Target, an ester cyclase from Ktedonobacteraceae: MSVEENKVLVCRAVKAIWNRGDLSYVDGAYSSGYLHHDSNLPAVRTREDFKRWVAESRNAFPDVHVTTEDLIAEHDKVMCRLIVQGTYASPFGMLTSIPTTGKPITVSGVVIFRVVGGKIAEDWYHIDTLSIMQQLGLLPVVRIMSA

Starting minibinder: SNPPLGLNAAFMAFFKNLAKHVKKAFEKLAKKKGLDSIDDLPLDEKLKLIVPAGPGGAIKLEVEVTLRQYKFMEQLIAYDDNQ

Predicted complex (target, then binder):
Amino acid sequence: MSVEENKVLVCRAVKAIWNRGDLSYVDGAYSSGYLHHDSNLPAVRTREDFKRWVAESRNAFPDVHVTTEDLIAEHDKVMCRLIVQGTYASPFGMLTSIPTTGKPITVSGVVIFRVVGGKIAEDWYHIDTLSIMQQLGLLPVVRIMSA
Amino acid sequence: SNPPLGLNAAFMAFFKNLAKHVKKAFEKLAKKKGLDSIDDLPLDEKLKLIVPAGPGGAIKLEVEVTLRQYKFMEQLIAYDDNQ
């Protein structure tokens, strides 16, 4: 497929999975040997792990919306700069002790997709997790005072 | 290799030192209020404190923190320690 076709494939997948919650789209658009990479989520590796993580994320942020901003493609790779918006509505994982105050978040990230034979074979997620924790009010406010 | 949360050792050392000072501040507050534990304070209980940082404590940090935020810091530390 052309690099432009790969960009379209990636955009369609992101919208179907994240914005519409169509997890069955993963079965068709992602290869059976798909590998997910995110150093913040070492247990999320396989296609089934990824589907579960998406479902859990959408339960915590049921209004999640992903906008694809920049798309750059060369050879079998598509890089996508994403803007992720959502409101924390349900306890999830380490966030269980945090009240669902209805605070909206907006975070950016970069994902690199490897596309082979019209399917996503592998990707690398680089999401600004620190910003998420800050916006959810999970971290102290720290200011440098020394002269 | 990187820690499971994507945090490096220098950040975790800073973060643990910060949590240690914050813990002592909440323990002092609980004692002042006649409480047996910081767990008896409201989660929205807020403190402002000065934490020394850097070589010889030359950098002073103003820290504003709730008990809820402190408890989340301890969850992150425990998670990192178990990886």

The site includes the target's tail, Gly137 to Met145, and a greasy patch around Met94, Ile98 and Met133. The binder's second strand pairs with the tail, while its second helix covers the patch. All structures and outcomes here are computed, not measured. Swapped residues are always the binder's, and those they touch are the target's.

## Trial 1

Q: Loop Pro3 to Leu, first-helix Phe11 to Asp and second-helix Gln69 to His come together. Pro3 grazes Ser39, Phe11 has no steady partner, and Gln69 hydrogen-bonds to the Gly137 and Leu139 backbone. Where does this land relative to the start?

A: Above it in the prediction, becoming the working design. The pose shifts: Leu3 meets Met94, Asp11 grazes Leu130, and His69 loses the Leu139 bond but adds Pro140. Binder Pro4 now bonds to target Trp53, so better loop seating may contribute.

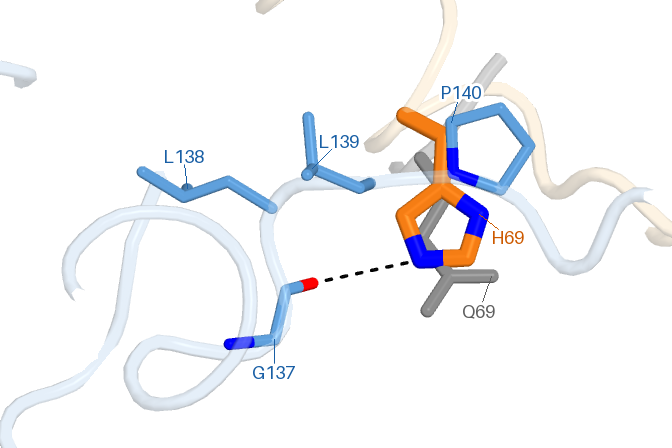
Gln69 to His beside target Gly137 to Pro140, with the old side chain gray, the new orange and the target blue. Here and below, any dashes link polar atoms that lie close in one sampled model; the discussion ignores those that don't recur across predictions.

## Trial 2

Q: Loop Leu5 nestles against Thr129, Ile132 and Met133. Would Leu5 to Phe make a stronger or weaker candidate?

A: Much weaker, by prediction, with no reliable pose. The ring probably fits poorly against this target helix.

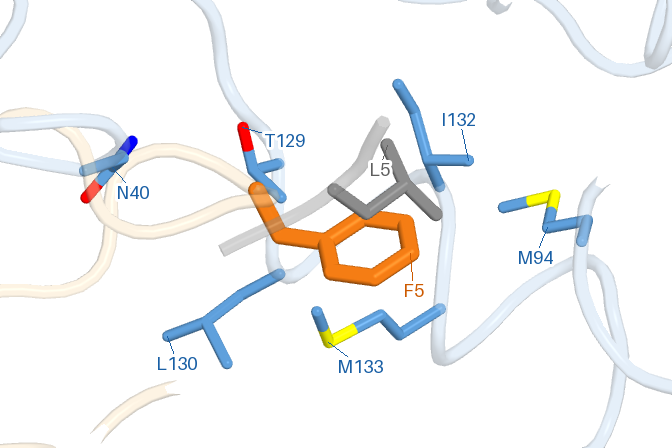
Leu5 to Phe, overlaid on the earlier pose, near target Thr129, Ile132 and Met133.

## Trial 3

Q: Strand residue Glu62 pairs backbones with Arg143. What verdict would you give Glu62 to Leu?

A: Very unfavourable; predicted binding drops and placement becomes uncertain. Leucine could make that backbone bond too, so the loss may reflect removing a negative charge near Arg143.

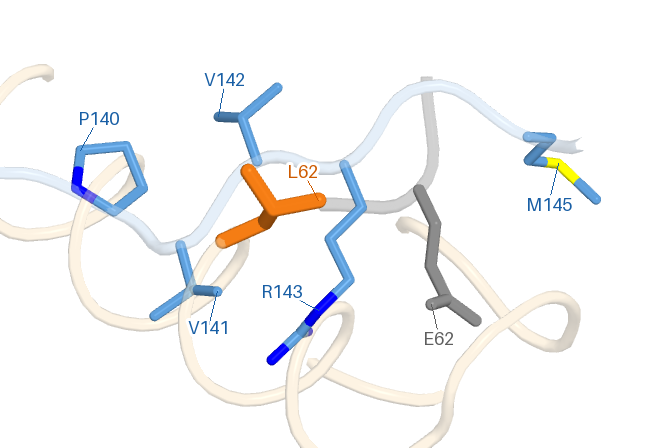
Glu62 to Leu, overlaid on the earlier pose, near target Arg143.

## Trial 4

Q: First-helix Phe15 touches Leu130 and Leu139. What's the verdict on Phe15 to Leu?

A: Favourable: predicted binding strengthens, and the swap stays. Leu15 keeps Leu139, while binder Phe14 gains Val142 and Val63 gains Pro140. A smaller side chain may let its neighbours settle against the tail.

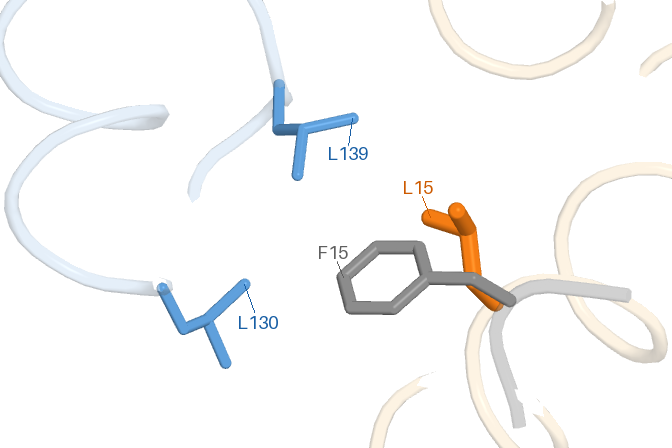
Phe15 to Leu beside target Leu130 and Leu139.

## Trial 5

Q: Phe14 to Arg, Ile50 to Val and Val65 to Ala alter contacts with the tail's Val142, Met145 and Pro140, respectively. True or false: binding loosens?

A: True, sharply so in the prediction, and no dependable pose emerges. Thinner hydrophobic cover along the tail is a plausible cause.

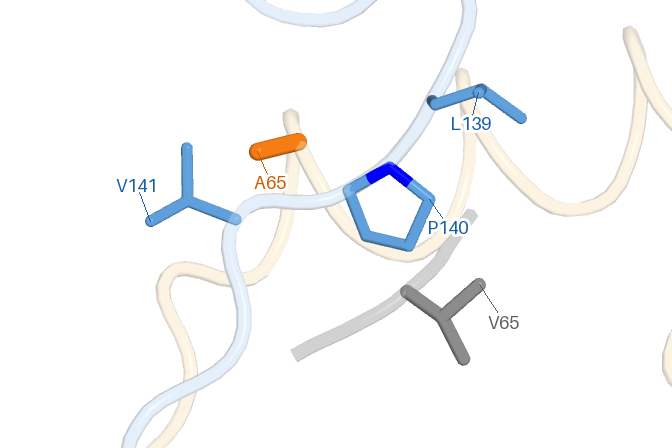
Val65 to Ala, overlaid on the earlier pose, near target Pro140.

## Trial 6

Q: Gly6 skims Asn40 and Leu41, Glu62 here salt-bridges Arg143, and Arg68 grazes Pro99. Tag Gly6 to Phe, Glu62 to Asp and Arg68 to Val together: better, worse or tie?

A: Far worse, as modelled. Phe6 reaches Leu41 and Val68 reaches Ile98, but the shorter Asp62 loses the salt bridge. That loss or loop crowding could be responsible.

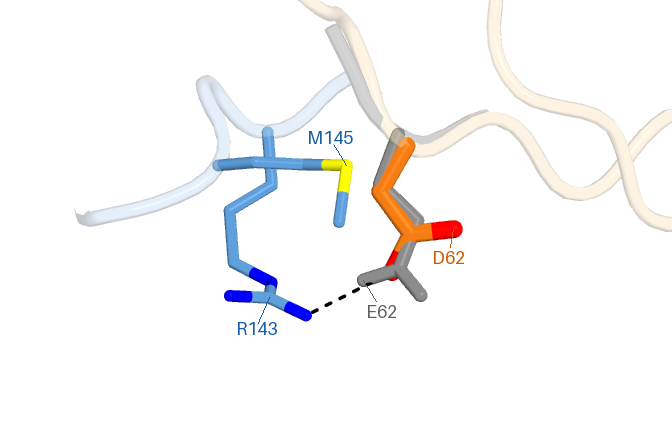
Glu62 to Asp beside target Arg143 and Met145.

## Trial 7

Q: Strand swap Val65 to Gly joins Leu67 to Pro, Tyr79 to Asp and Asp80 to Tyr in the second helix. Val65 touches Pro140 and Tyr79 touches Met94; the others lack steady partners. Where does this land?

A: Above the working design in the prediction, so all four stay. The new residues make almost no contact, but binder Leu3 gains Tyr88, Pro4 gains Ala60 and Asp11 settles against Leu130. The benefit seems indirect.

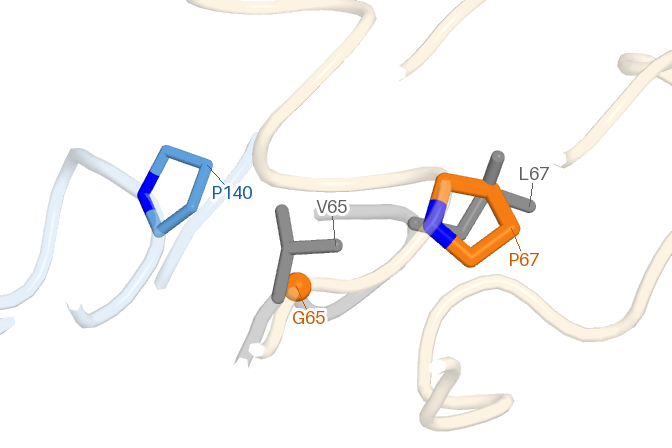
Val65 to Gly and Leu67 to Pro, with target Pro140.

## Trial 8

Q: Leu3 touches Tyr88, Gly6 skims Asn40, and His69 bonds to Gly137. Would Leu3 to Tyr, Gly6 to Ala and His69 to Asn strengthen or weaken the candidate?

A: Weaken it greatly, by prediction. Tyr3 bonds to Arg52, Ala6 to Asn40, and Asn69 to Gly137 and Leu138. However, binder Pro4 loses Trp53, Glu56 and Ser57, suggesting a displaced loop.

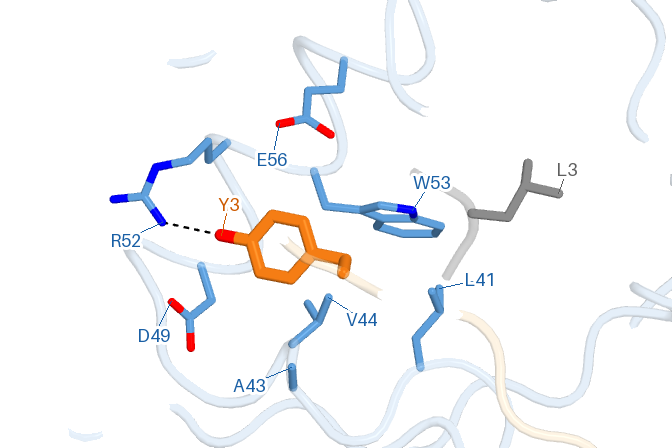
Leu3 to Tyr near target Arg52 and Trp53, with the old binder overlaid on the new pose.

## Trial 9

Q: Gly6 lightly brushes Asn40, Leu41, Thr129 and Met133. What verdict would you give Gly6 to His?

A: Unfavourable; predicted binding falls. His6 meets Asn40 and Pro42, but binder Pro4 leaves Ala60. Glycine's smallness or flexibility probably helps seat the loop.

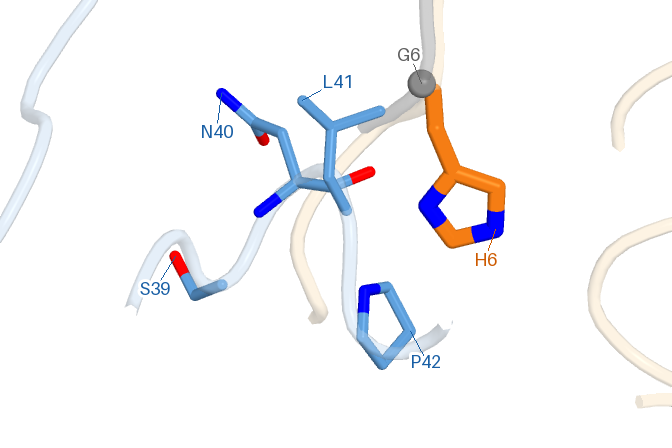
Gly6 to His beside target Asn40 and Pro42.

## Trial 10

Q: The loop takes Pro4 to Met, Leu5 to Trp, Gly6 to Val and Asn8 to Tyr. Pro4 bonds to Trp53, Leu5 touches Ile132, and Gly6 and Asn8 adjoin Asn40. What's the verdict?

A: Much weaker predicted binding. Trp5 reaches Leu95 and Val6 bonds to Asn40, but Met4 abandons Trp53 and Tyr8 loses the Asn40 bond. The added bulk likely unseats the loop.

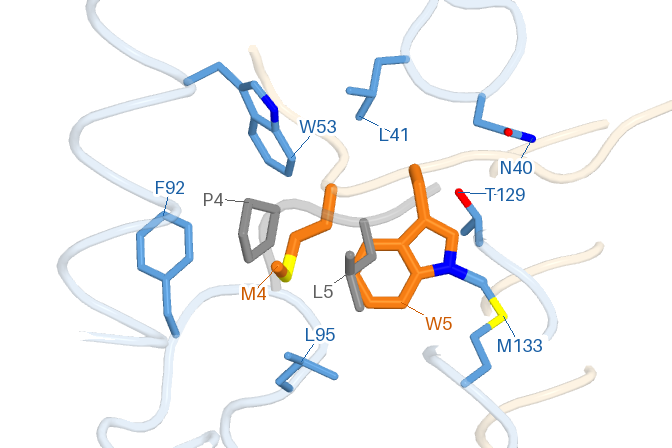
Leu5 to Trp and Pro4 to Met, with target Trp53, Leu95 and Met133.

## Trial 11

Q: Leu7, Phe72 and Leu76 all touch Met133, while Glu64 pairs with Val141. True or false: Leu7 to Gln, Glu64 to Phe, Phe72 to Leu and Leu76 to Ile loosen binding?

A: True; predicted binding falls steeply, leaving no trustworthy pose. Disrupted packing around target Met133 may be why.

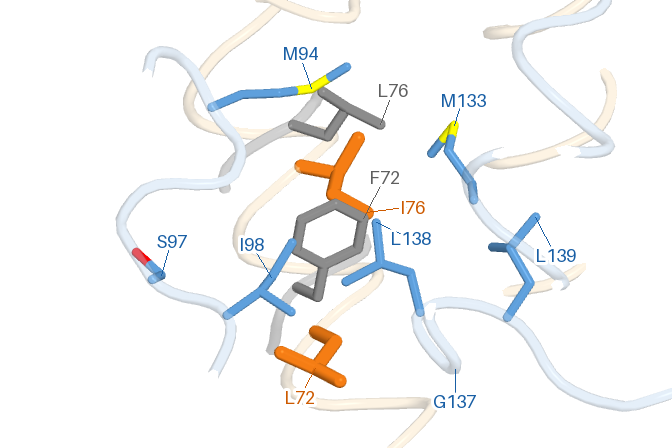
Phe72 to Leu and Leu76 to Ile, with target Ile98 and Met133.

## Trial 12

Q: Leu5 touches Ile132, Phe14 touches Leu130, Leu18 covers Pro140 and Val142, and Lys71 lacks a steady partner. Tag Leu5 to Gly, Phe14 to Met, Leu18 to Asn and Lys71 to Met: better, worse or tie?

A: Far worse in the prediction, with placement unresolved. Losing two leucines plausibly strips away hydrophobic packing.

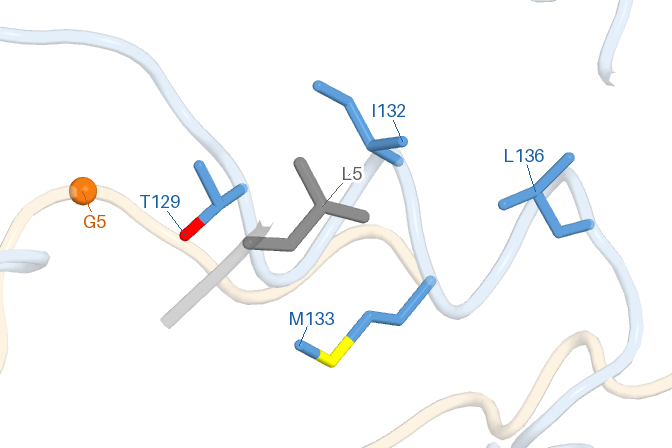
Leu5 to Gly, overlaid on the earlier pose, near target Ile132 and Met133.

## Trial 13

Q: Lys60 to Ser and Val63 to Leu change strand residues facing Met145 and Val142. Lys71 to Asn and Leu76 to Phe join them; of these two, only Leu76 has a steady partner, Met133. Where does this land?

A: Far below the working design, as modelled, without a convincing pose. The larger side chains may crowd the interface, though no swap is isolated.

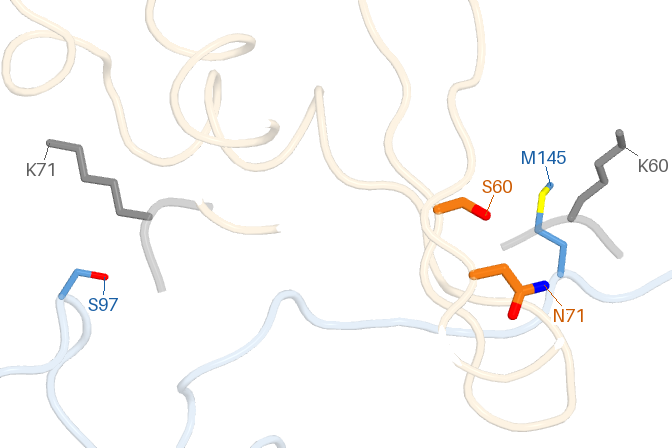
Lys60 to Ser and Lys71 to Asn, overlaid on the earlier pose, with target Ser97 and Met145.

## Trial 14

Q: First-helix Asn17 makes no lasting contact. Would Asn17 to Leu be stronger or weaker?

A: Neither; predicted binding is about equal, and Asn17 stays. Leu17 also finds no partner, which likely explains the tie.

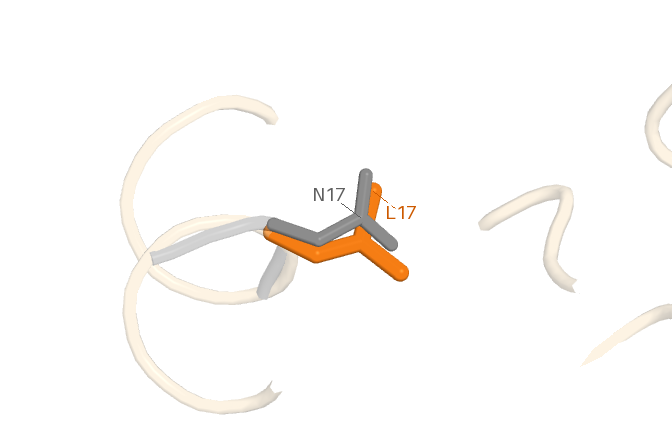
Asn17 to Leu, with no target residue close enough to draw.

## Trial 15

Q: Asp11 touches Leu130, Leu18 and Met73 touch Pro140, and Glu62 pairs with Arg143. How would you judge Asp11 to Arg, Leu18 to Met, Glu62 to Met and Met73 to Arg?

A: Very unfavourable for predicted binding, and the pose is uncertain. Arginines beside greasy residues, and losing the acid near target Arg143, could both hurt.

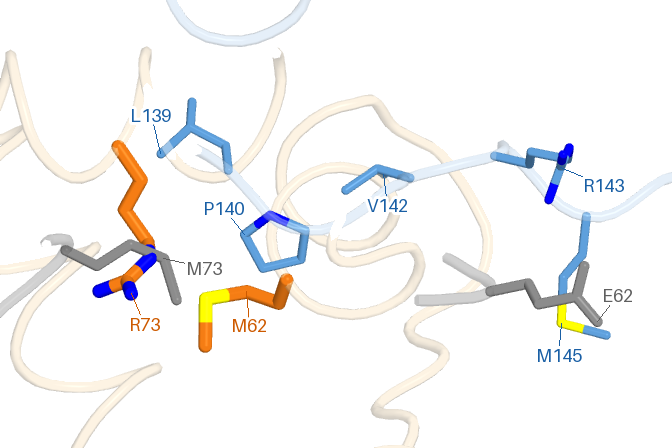
Glu62 to Met and Met73 to Arg, overlaid on the earlier pose, near target Pro140 and Arg143.

## Trial 16

Q: Leu3 touches Tyr88, Arg68 bonds to Ser97's backbone, and Phe72 spans Ile98, Met133, Leu138 and Leu139. What's the verdict on Leu3 to Val, Arg68 to Val and Phe72 to Leu?

A: Much weaker predicted binding. Val3 moves to Met94, Val68 loses contact, and Leu72 gives up Met133 and Leu139. The shorter side chains apparently lack reach.

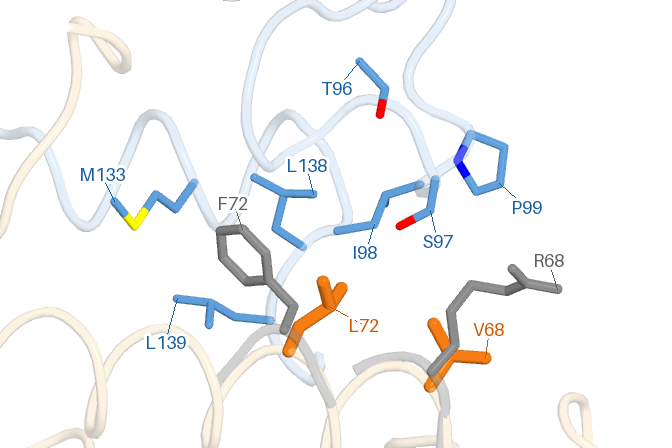
Phe72 to Leu and Arg68 to Val, with target Ser97, Ile98 and Met133.

## Trial 17

Q: Pro4 bonds to Trp53, Leu15 touches Leu139, Ile50 touches Met145, and His69 bonds to Gly137. True or false: Pro4 to Val, Leu15 to Val, Ile50 to Thr and His69 to Asp loosen binding?

A: True, by a wide predicted margin. Val4 keeps its bond, but Val15 and Thr50 scarcely reach the target, and Asp69 loses Gly137. A slacker grip on the tail is the likely cost.

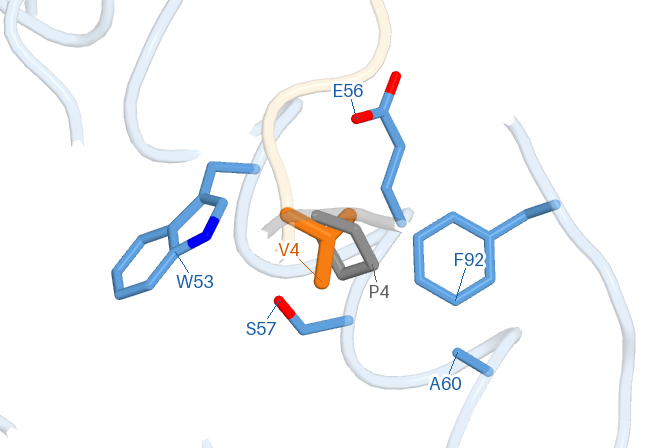
Pro4 to Val beside target Trp53, Glu56 and Ser57.

## Trial 18

Q: Leu3 touches Tyr88, Pro4 rests against Glu56, Ser57 and Ala60, and Asn8 touches Ser39. Tag Leu3 to Tyr, Pro4 to Phe and Asn8 to Ser: better, worse or tie?

A: Worse, by prediction. Tyr3 bonds to Arg52 and Trp53, Phe4 adds Phe61, Phe92 and Leu95, and Ser8 keeps its partners. These richer contacts do not explain the decline.

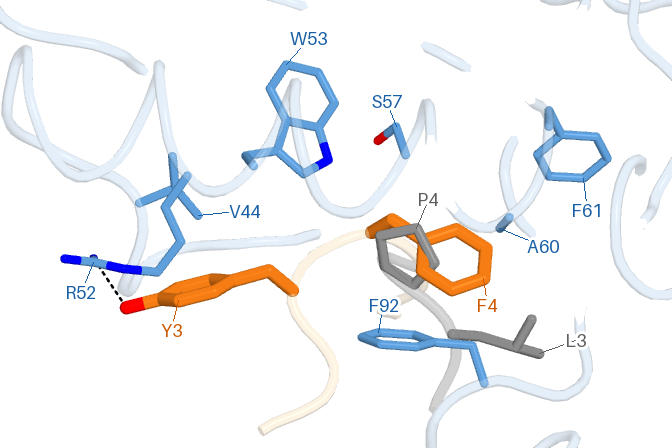
Pro4 to Phe and Leu3 to Tyr, with target Arg52, Trp53 and Phe92.

## Trial 19

Q: Leu3 rests against Tyr88. Where does Leu3 to Phe land relative to the working design?

A: About on par in the prediction, so leucine stays. Phe3 meets Phe92 and Met133 instead, seemingly an even trade of hydrophobic contacts.

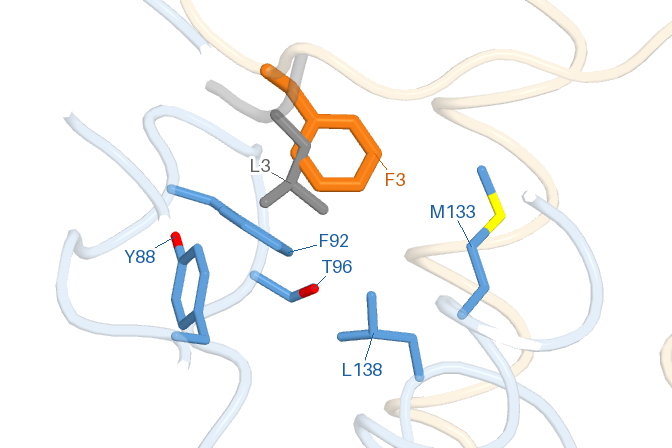
Leu3 to Phe, with target Tyr88, Phe92 and Met133.

## What the target wants

The best design carries the swaps of trials 1, 4 and 7, and is predicted to bind far better than the start: SNLPLGLNAADMAFLKNLAKHVKKAFEKLAKKKGLDSIDDLPLDEKLKLIVPAGPGGAIKLEVEGTPRHYKFMEQLIADYDNQ

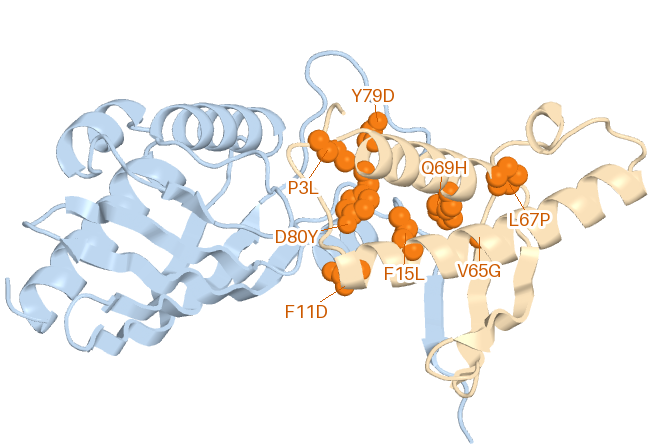
The final complex, target pale blue and binder pale orange, with side chains changed from the start as orange spheres.

The predictions favour a compact binder loop, with Pro4 against the target's Trp53 helix, Leu5 and Leu7 against Thr129 and Met133, and glycine at position 6. Position 3 accepts leucine or phenylalanine.

Along the target's tail, they favour backbone pairing through binder Lys60, Glu62 and Glu64, with glutamate kept at 62 and hydrophobic support from Leu15, Leu18, Ile50, Leu61 and Val63. In the binder's second helix, Arg68 and His69 bond to the target's backbone, while Phe72, Met73 and Leu76 cover greasy surface. Most of these positions change only in groups, so their individual worth is uncertain.

The predictions discourage extra bulk at binder positions 5 and 6, and combinations that shorten these hydrophobic supports or make them polar. New contacts alone are a poor guide, especially when they displace the loop.